Q: The target is a Mis18 domain-containing protein from Patellogastropoda.

Target sequence: MDSSPPLREKKDSFHDLPIVFQCENCRTIIGDSFASVSSNSTLKMVTLDRVTKKVRIRDKLVSSSHTTDLGSSYNPLACETCNSDLGRIYRTTTIHLDELRDKFSLYVDRLSCYQIGSEEQKASLSSAAIPSVHYLQQQIIKLQAVSVSLNGRLMEIEDRLKEDSS

Starting nanobody, numbered sequentially: QVQLVESGGGLVQAGGSLRLSCAASGYTESIKIMGWYRQAPGKERELVAGIFSVLGPTYYADSVKGRFTISRDNAKNTVYLQMNSLKPEDTAVYYCAATLFKDPKRIYWGQGTQVTVSS

Modelled complex:
């Protein structure tokens, strides 16, 4: 009856764990752990090779004066929603930082994080080792409702963008 | 080469608490995730909890959420698993594990520490 692998099997290794990164200030989604390529504890940054469209690269190039990255240059990154400073994208780097060049380095204290699928539905998982057709139908109905709600929010955002471009 | 050393396992009564420790050495600046797996007799090894890099976002298996807490001491390169409200089904060998950014598909393992929860 249960032809799907249990949810627990999809989380049987660390590289399958979906952690979502959000702007600390406004909770706009910035990226996720699958895009992460390095971190730096001295600079207190995590580096992603891709981010969402909500990360804006500012035009002004900045030369670093911090001892760890002295001599490197970068463009600051900002949250498109709230204009908070999010991090930097290095354009020139010293040798030890070459792997950061042209990637999105985000300040750890400007991020809020959560794990996808870790919320409050886990109690039904053990009782639903063999989920009924009715249970699956109920979950599909919930997903359909979320999809409708997301579409409504998307249309609202598109309307705001038309106002900004006018 | 990352080396992981666990400690803190033992025998405890149901409802009790234990704290596991895992010290990482030899390769610290590129660790992506550290955390804990467990393997009960006759079962496959399963992920219990993890902590991402220096950011510290955490995640937990549904079976332990609310009871277990993972934390990291960056100064000591040590990860802890505080296990509260222990149940007999938590009985397993607990393995510290780590992944690195530069080789994300390889998991480095500790030797394991036995946790036994009696009724």
């Amino acid at each position: 009856m249960d032809s799907s692998p249990p949810l627990r099997e999809k989380k049987d290794s660390f590289h399958d764990l979906p952690i979502v990164f959000q702007c600390e200030n406004c909770r706009t989604i910035i990226g996720d752990s699958f895009a992460s390529v390095s971190s730096n504890s001295t600079l207190k940054m995590v580096t992603l090779d891709r981010v969402t469209k909500k990360v804006r690269i500012r035009d002004k190039l900045v030369s670093s004066s911090h001892t760890t990255d002295l001599g490197s240059s970068y463009n600051p990154l900002a949250c498109e929603t709230c204009n908070s400073d999010l991090g930097r994208i290095y354009r020139t780097t010293t040798i030890h930082l070459d792997e950061l060049r042209d990637k999105f380095s985000l300040y750890v204290d400007r991020l809020s994080c959560y794990q996808i699928g870790s919320e409050e539905q886990k109690a039904s998982l053990s009782s639903a080792a063999i989920p009924s057709v009715h249970y699956l139908q109920q979950q599909i109905i919930k997903l359909q409702a979320v999809s409708v709600s997301l579409n409504g929010r998307l249309m609202e955002i598109e309307d705001r963008l038309k106002e900004d471009s006018s | 080469q990352v080396q992981l050393v666990e400690s803190g396992g033992g025998l405890v009564q149901a409802g009790g608490s234990l704290r596991l420790s895992c010290a990482a050495s030899g390769y610290t600046e590129s660790i992506k995730i550290m955390g804990w797996y467990r393997q009960a007799p006759g079962k496959e090894r399963e992920l219990v909890a993890g902590i991402f890099s220096v950011l510290g976002p955490t995640y937990y298996a549904d079976s332990v959420k609310g009871r277990f807490t993972i934390s990291r001491d960056n100064a000591k390169n040590t990860v802890y698993l505080q296990m509260n409200s222990l149940k007999p089904e938590d009985t397993a060998v607990y393995y510290c594990a780590a992944t690195l950014f530069k080789d994300p598909k390889r998991i480095y393992w500790g030797q394991g520490t036995q946790v036994t929860v009696s009724s």

A: Every structure and outcome here is a computed prediction, with nothing measured in a lab.

Q: The first candidate is Gly35Leu in the binder's CDR1, where glycine only grazes the target's Phe14. How does it fare?

A: It is predicted to bind worse, so the starting design remains the parent. No reliable pose emerges. Leucine may crowd the space that Phe14 needs.

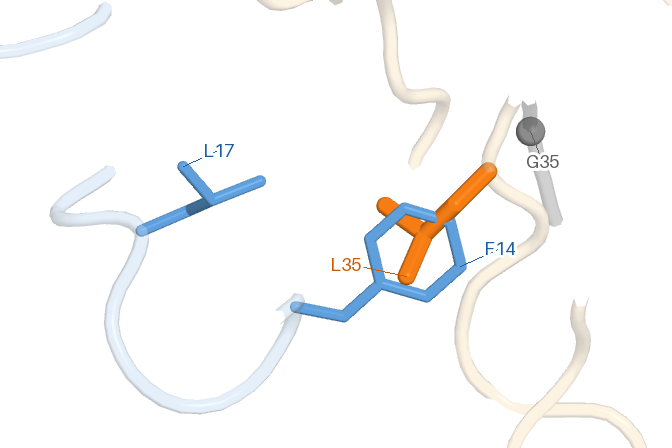
Gly35Leu laid onto the parent's pose by target Phe14 and Leu17, with the old side chain gray, the new orange and target residues blue. Each close-up shows one of several predicted models, with close polar atoms joined by dashes; the text follows the consensus of the predictions, so the two can differ.

Q: Binder Leu55, in CDR2, rests against the target's Phe21, Val108 and Leu111. What about Leu55Met?

A: Predicted binding is about the same, and the parent stays. Methionine meets target Val108 and Cys113, while binder Lys102 gains a salt bridge to target Glu99. One hydrophobic fit seems to replace another.

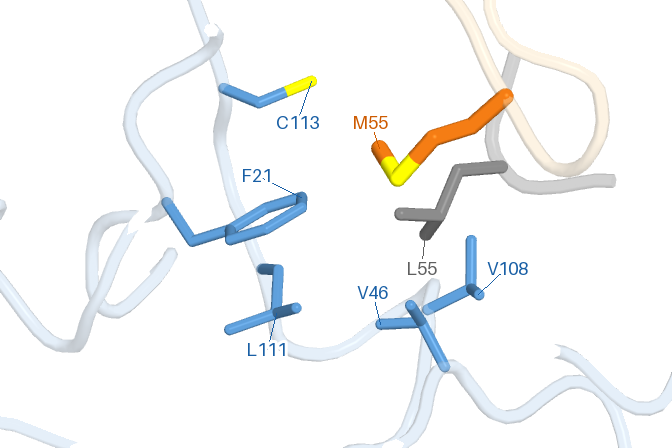
Leu55Met with target Phe21, Val46, Val108, Leu111 and Cys113.

Q: And Pro104Asn in CDR3, where proline brushes the target's His15?

A: The prediction hardly moves, so it is not kept. Asn104 makes a backbone hydrogen bond to His15, binder Thr99 also reaches His15, and the Lys102 salt bridge reappears. Extra contacts evidently need not bring a gain.

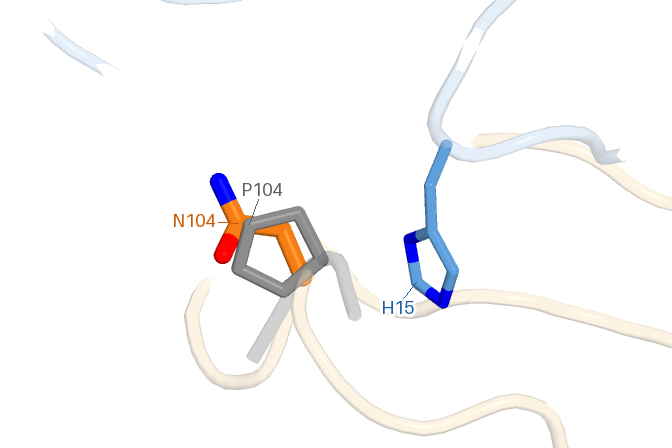
Pro104Asn by target His15, with the old binder laid onto the new pose.

Q: What if Gly35Ala joins Leu55Ser? The glycine skims target Phe14, and the leucine covers target Phe21, Val108 and Leu111.

A: This candidate is predicted to bind worse and has no dependable pose. Alanine may crowd Phe14, or small, polar serine may leave the hydrophobic patch uncovered; the two effects cannot be separated.

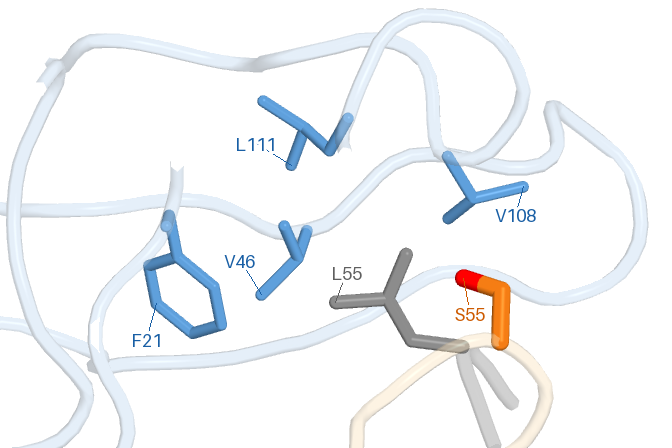
Leu55Ser laid onto the parent's pose by target Phe21, Val46, Val108 and Leu111.

Q: Thr58 in CDR2 makes only glancing contact with the target's Gln115. What does Thr58Pro do?

A: It is predicted to bind better and becomes the parent. Proline touches Gln115 just as lightly, so contacts do not explain the gain. Its ring may steady the backbone beside the binder's Pro57.

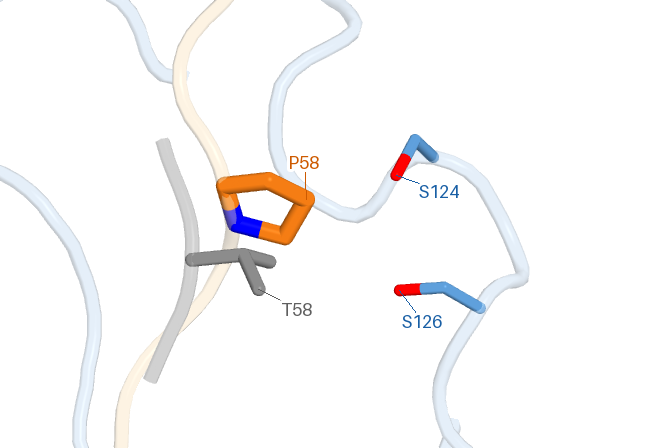
Thr58Pro with target Ser124 and Ser126.

Q: In this parent, Pro57 lies against the target's Tyr114. How about Pro57Thr?

A: Far worse binding is predicted, with no convincing pose, so Pro57 stays. Threonine is more polar and frees the backbone, which could cost both the packing and the shape of CDR2.

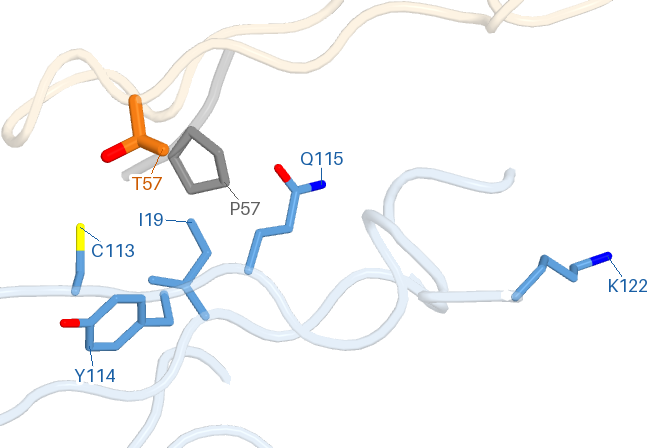
Pro57Thr with target Ile19, Cys113, Tyr114, Gln115 and Lys122.

Q: What about Leu55Met with Pro58 present? Leucine now contacts the target's Phe21, Leu111 and Cys113.

A: Here it is predicted to bind better, and it is carried forward. Methionine keeps those partners and adds target Val108 and Ser112. Its longer, flexible chain probably spreads across the patch. Since it made no difference before, its benefit appears to depend on Pro58.

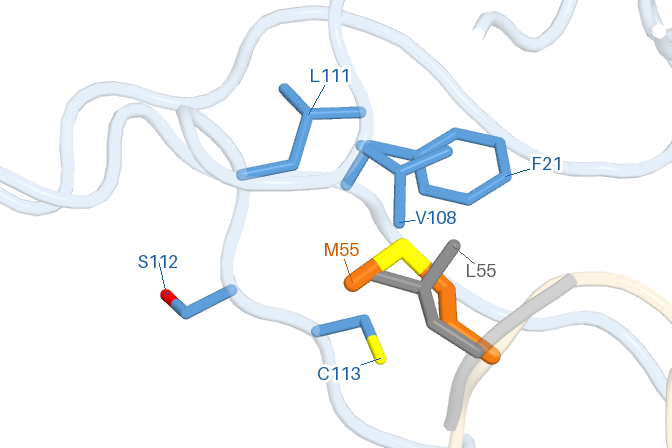
Leu55Met with target Phe21, Val108, Leu111, Ser112 and Cys113.

Q: Next come Val54Phe and Tyr59Phe in CDR2. Valine touches target Val46 and Val108; tyrosine touches target Leu17 and Gln115.

A: The pair leaves predicted binding about level and is set aside. Phe54 meets target Phe21, Ser39 and Val46, and Phe59 adds target Phe14. Meanwhile binder Leu47 loses target Leu17, and binder Phe52 loses Phe21. Gains and losses may cancel.

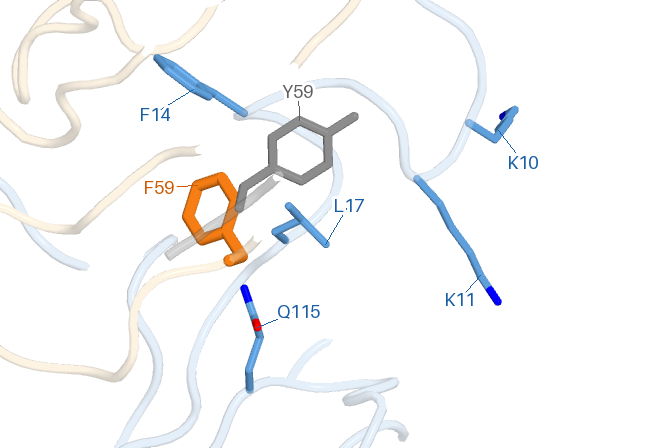
Tyr59Phe with target Lys10, Lys11, Phe14, Leu17 and Gln115.

Q: In CDR3, Thr99 sits against target Phe14 and Ile107 against target His15. What happens with Thr99Gln and Ile107Val?

A: Together they are predicted to bind worse. Gln99 keeps Phe14 and hydrogen-bonds to His15, but the shorter Val107 scarcely reaches His15, and binder Phe52 trades target Phe21 and Ser33 for Leu17. Lost packing may outweigh the new bond, though neither mutation is isolated.

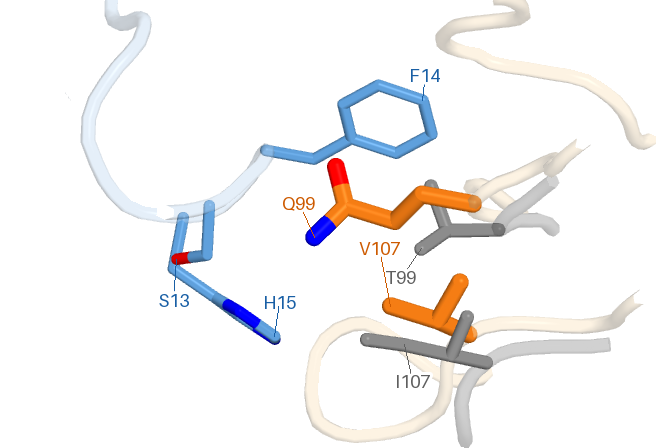
Thr99Gln and Ile107Val with target Ser13, Phe14 and His15.

Q: Ile33 in CDR1 leans on the target's Phe14. How does Ile33Gln compare?

A: It is predicted to bind far worse. Glutamine still touches Phe14 and bonds to the target's His15 backbone, but the pose shifts. Binder Glu29 moves from target Ser41 to Ser39, and binder Lys32 loses its bond to target Ser33. A branched hydrocarbon probably seats the aromatic ring more securely than an amide does.

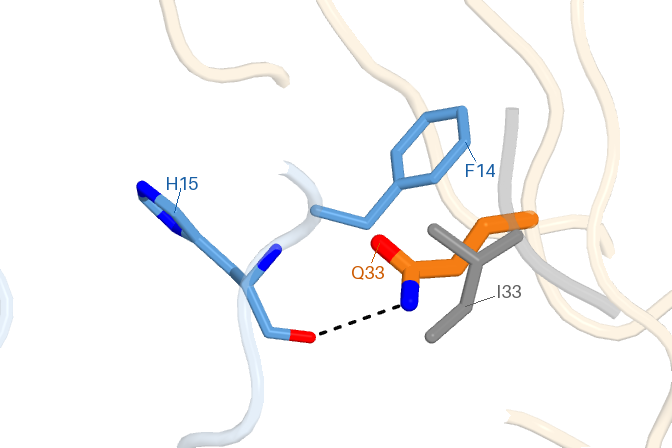
Ile33Gln with target Phe14 and His15.

Q: Take Gly35Phe with Phe101Lys. The glycine just reaches target Phe14, while Phe101 in CDR3 lies along target Ser36, Val37, Ser38 and Ser39.

A: Predicted binding is much worse. The nanobody adopts a different pose, with Phe35 on target Ile141, Gln144, Ala145 and Val148, and Lys101 without a stable partner. Added bulk at 35, loss of the ring at 101, or both may undo the original fit.

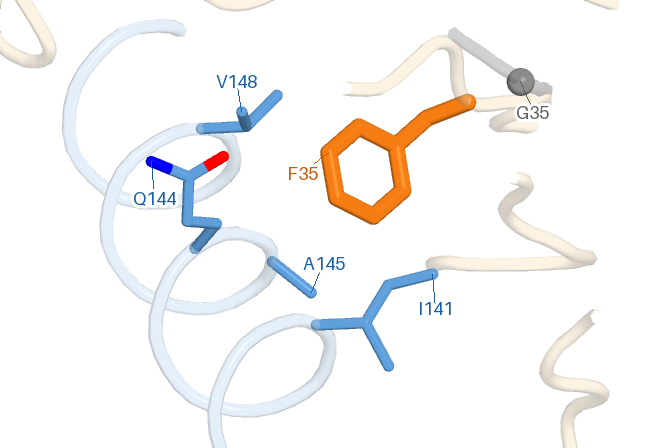
Gly35Phe by target Ile141, Gln144, Ala145 and Val148, with the old binder laid onto the new pose.

Q: What of Glu29Lys with Gly35Asn, both in CDR1? Glutamate hydrogen-bonds to target Ser41, and glycine borders target Phe14.

A: This candidate is also predicted to bind far worse, with no trustworthy pose. The charge reversal may contribute, but every candidate so far that replaces Gly35 loses ground, suggesting little room there.

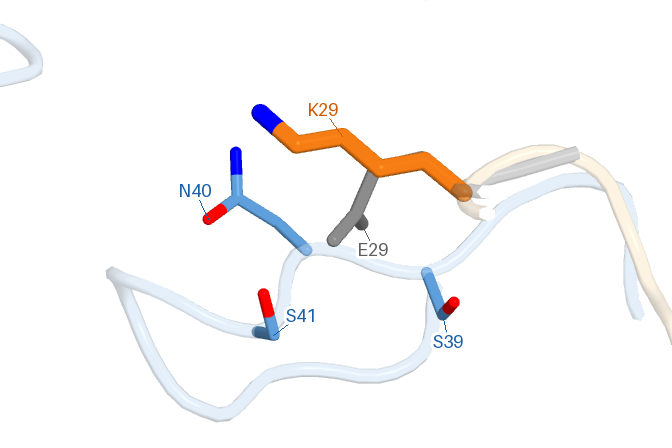
Glu29Lys laid onto the parent's pose by target Ser39, Asn40 and Ser41.

Q: And Ile33Gly, removing the side chain that rests on target Phe14?

A: The prediction is far worse, so the parent stands. Glycine hardly contacts Phe14, and the pose shifts. Binder Lys32 gains a salt bridge to target Asp16, but the bonds to target Ser33 and Ser41 go. As with glutamine, Phe14 seems to miss its hydrophobic support.

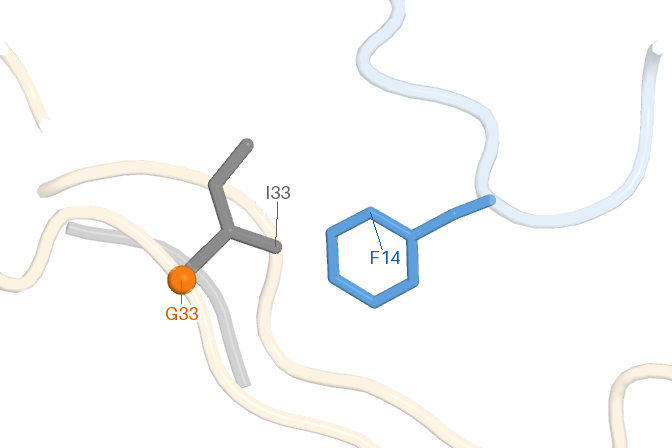
Ile33Gly with target Phe14.

Q: Consider Ala97Glu and Pro104Ser in CDR3. Alanine contacts target Phe14, and proline now has a backbone hydrogen bond to target His15.

A: The pair is predicted to bind better and becomes the parent. In a shifted pose, Glu97 hydrogen-bonds to His15, which binder Ile33 and Tyr37 now also touch, while Ser104 grazes target Arg8. Binder Glu29 swaps its bond to target Ser41 for backbone pairing with Ser39, and Tyr37 loses its bond to the Phe14 backbone. A carboxylate suits histidine, and serine may relax the loop, but neither can take sole credit.

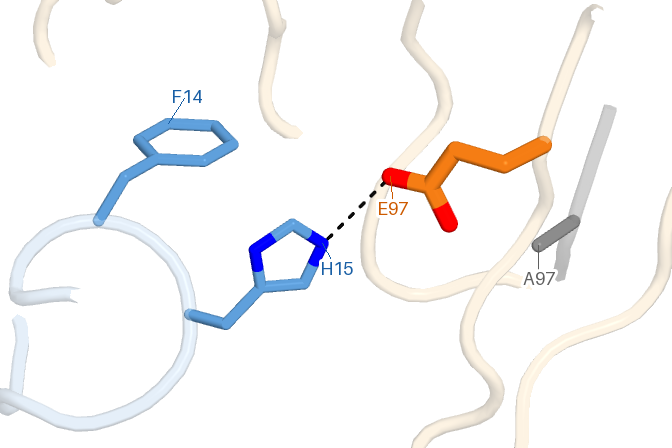
Ala97Glu with target Phe14 and His15.

Q: Now Ile33 contacts target Phe14 and His15, and Pro57 contacts target Gln115. What do Ile33Gln and Pro57Ala give?

A: They are predicted to bind far worse. The pose shifts: Gln33 bonds to His15 but leaves Phe14, Ala57 meets target Cys113, and binder Tyr37 and Leu47 lose His15. Both positions also resisted single changes, so either could be responsible.

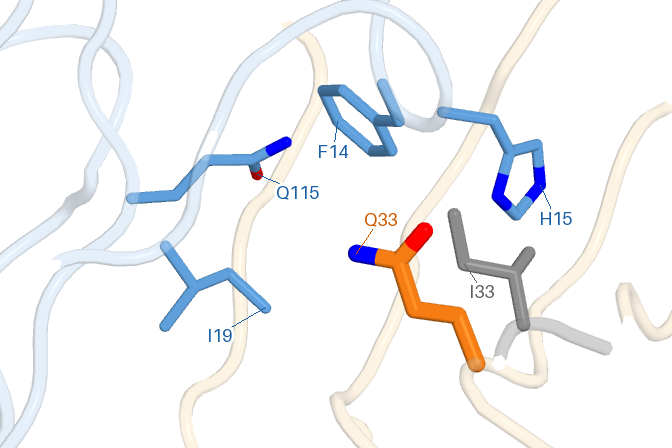
Ile33Gln with target Phe14, His15, Ile19 and Gln115.

Q: What about Tyr59Phe alone, with the tyrosine now against target Phe14?

A: Far worse binding is predicted, and the parent stays. Phe59 keeps Phe14 and adds target Leu17, yet the pose shifts, parting Glu29 from target Ser39, and Tyr37 and Leu47 from target His15. No hydrogen bond from the lost hydroxyl is evident to explain this. The mutation was tolerated alongside Val54Phe in an earlier parent, so context seems to matter.

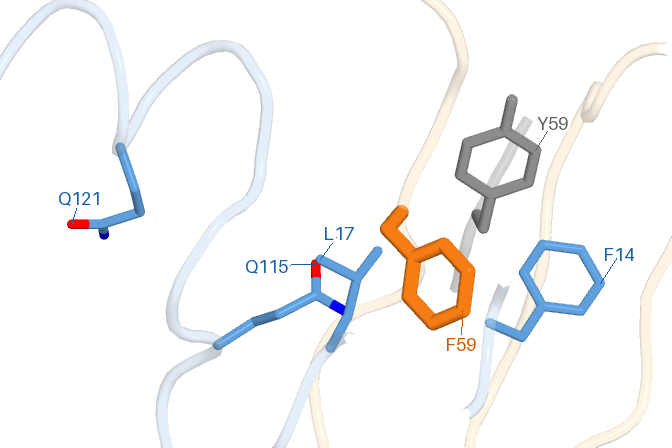
Tyr59Phe with target Phe14, Leu17, Gln115 and Gln121.

Q: Which design is best overall?

A: The one carrying Leu55Met, Thr58Pro, Ala97Glu and Pro104Ser. It is predicted to bind far better than the start, with a confidently modelled interface.

Its sequence: QVQLVESGGGLVQAGGSLRLSCAASGYTESIKIMGWYRQAPGKERELVAGIFSVMGPPYYADSVKGRFTISRDNAKNTVYLQMNSLKPEDTAVYYCEATLFKDSKRIYWGQGTQVTVSS

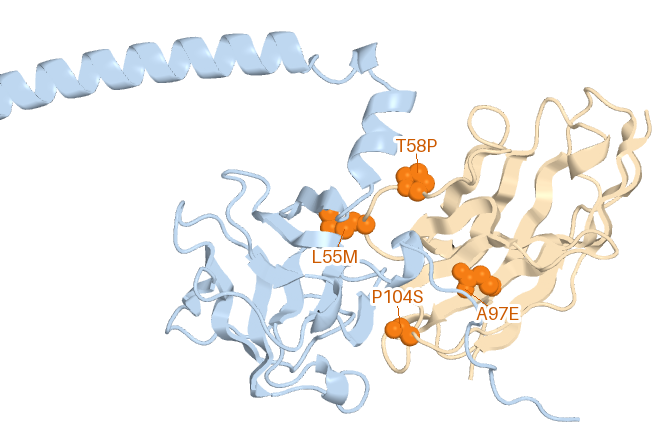
The final complex, with the target pale blue, the binder pale orange and side chains that differ from the start as orange spheres.

Q: What does this target want from a binder?

A: The predictions favor enclosing the target's Phe14 and His15 with hydrophobic and aromatic side chains: binder Ile33, Tyr37, Leu47, Phe52 and Tyr59. Glycine at 35 appears to leave the necessary room, and Glu97, introduced with Ser104, gives His15 a polar partner.

In CDR2, they favor prolines at 57 and 58, with flexible, hydrophobic Met55 over target Phe21, Leu111, Ser112 and Cys113. The best model also lays the binder's Phe101 ring along target Ser36 to Ser39, pairs Glu29's backbone with Ser39, runs binder Lys105 to Trp109 along target Pro5 to Arg8, and bridges binder Glu44 to target Lys10, though none of these contacts is tested in isolation.

They disfavor a side chain at 35, a polar or missing one at 33, replacing Pro57, and removing Tyr59's hydroxyl in the final setting.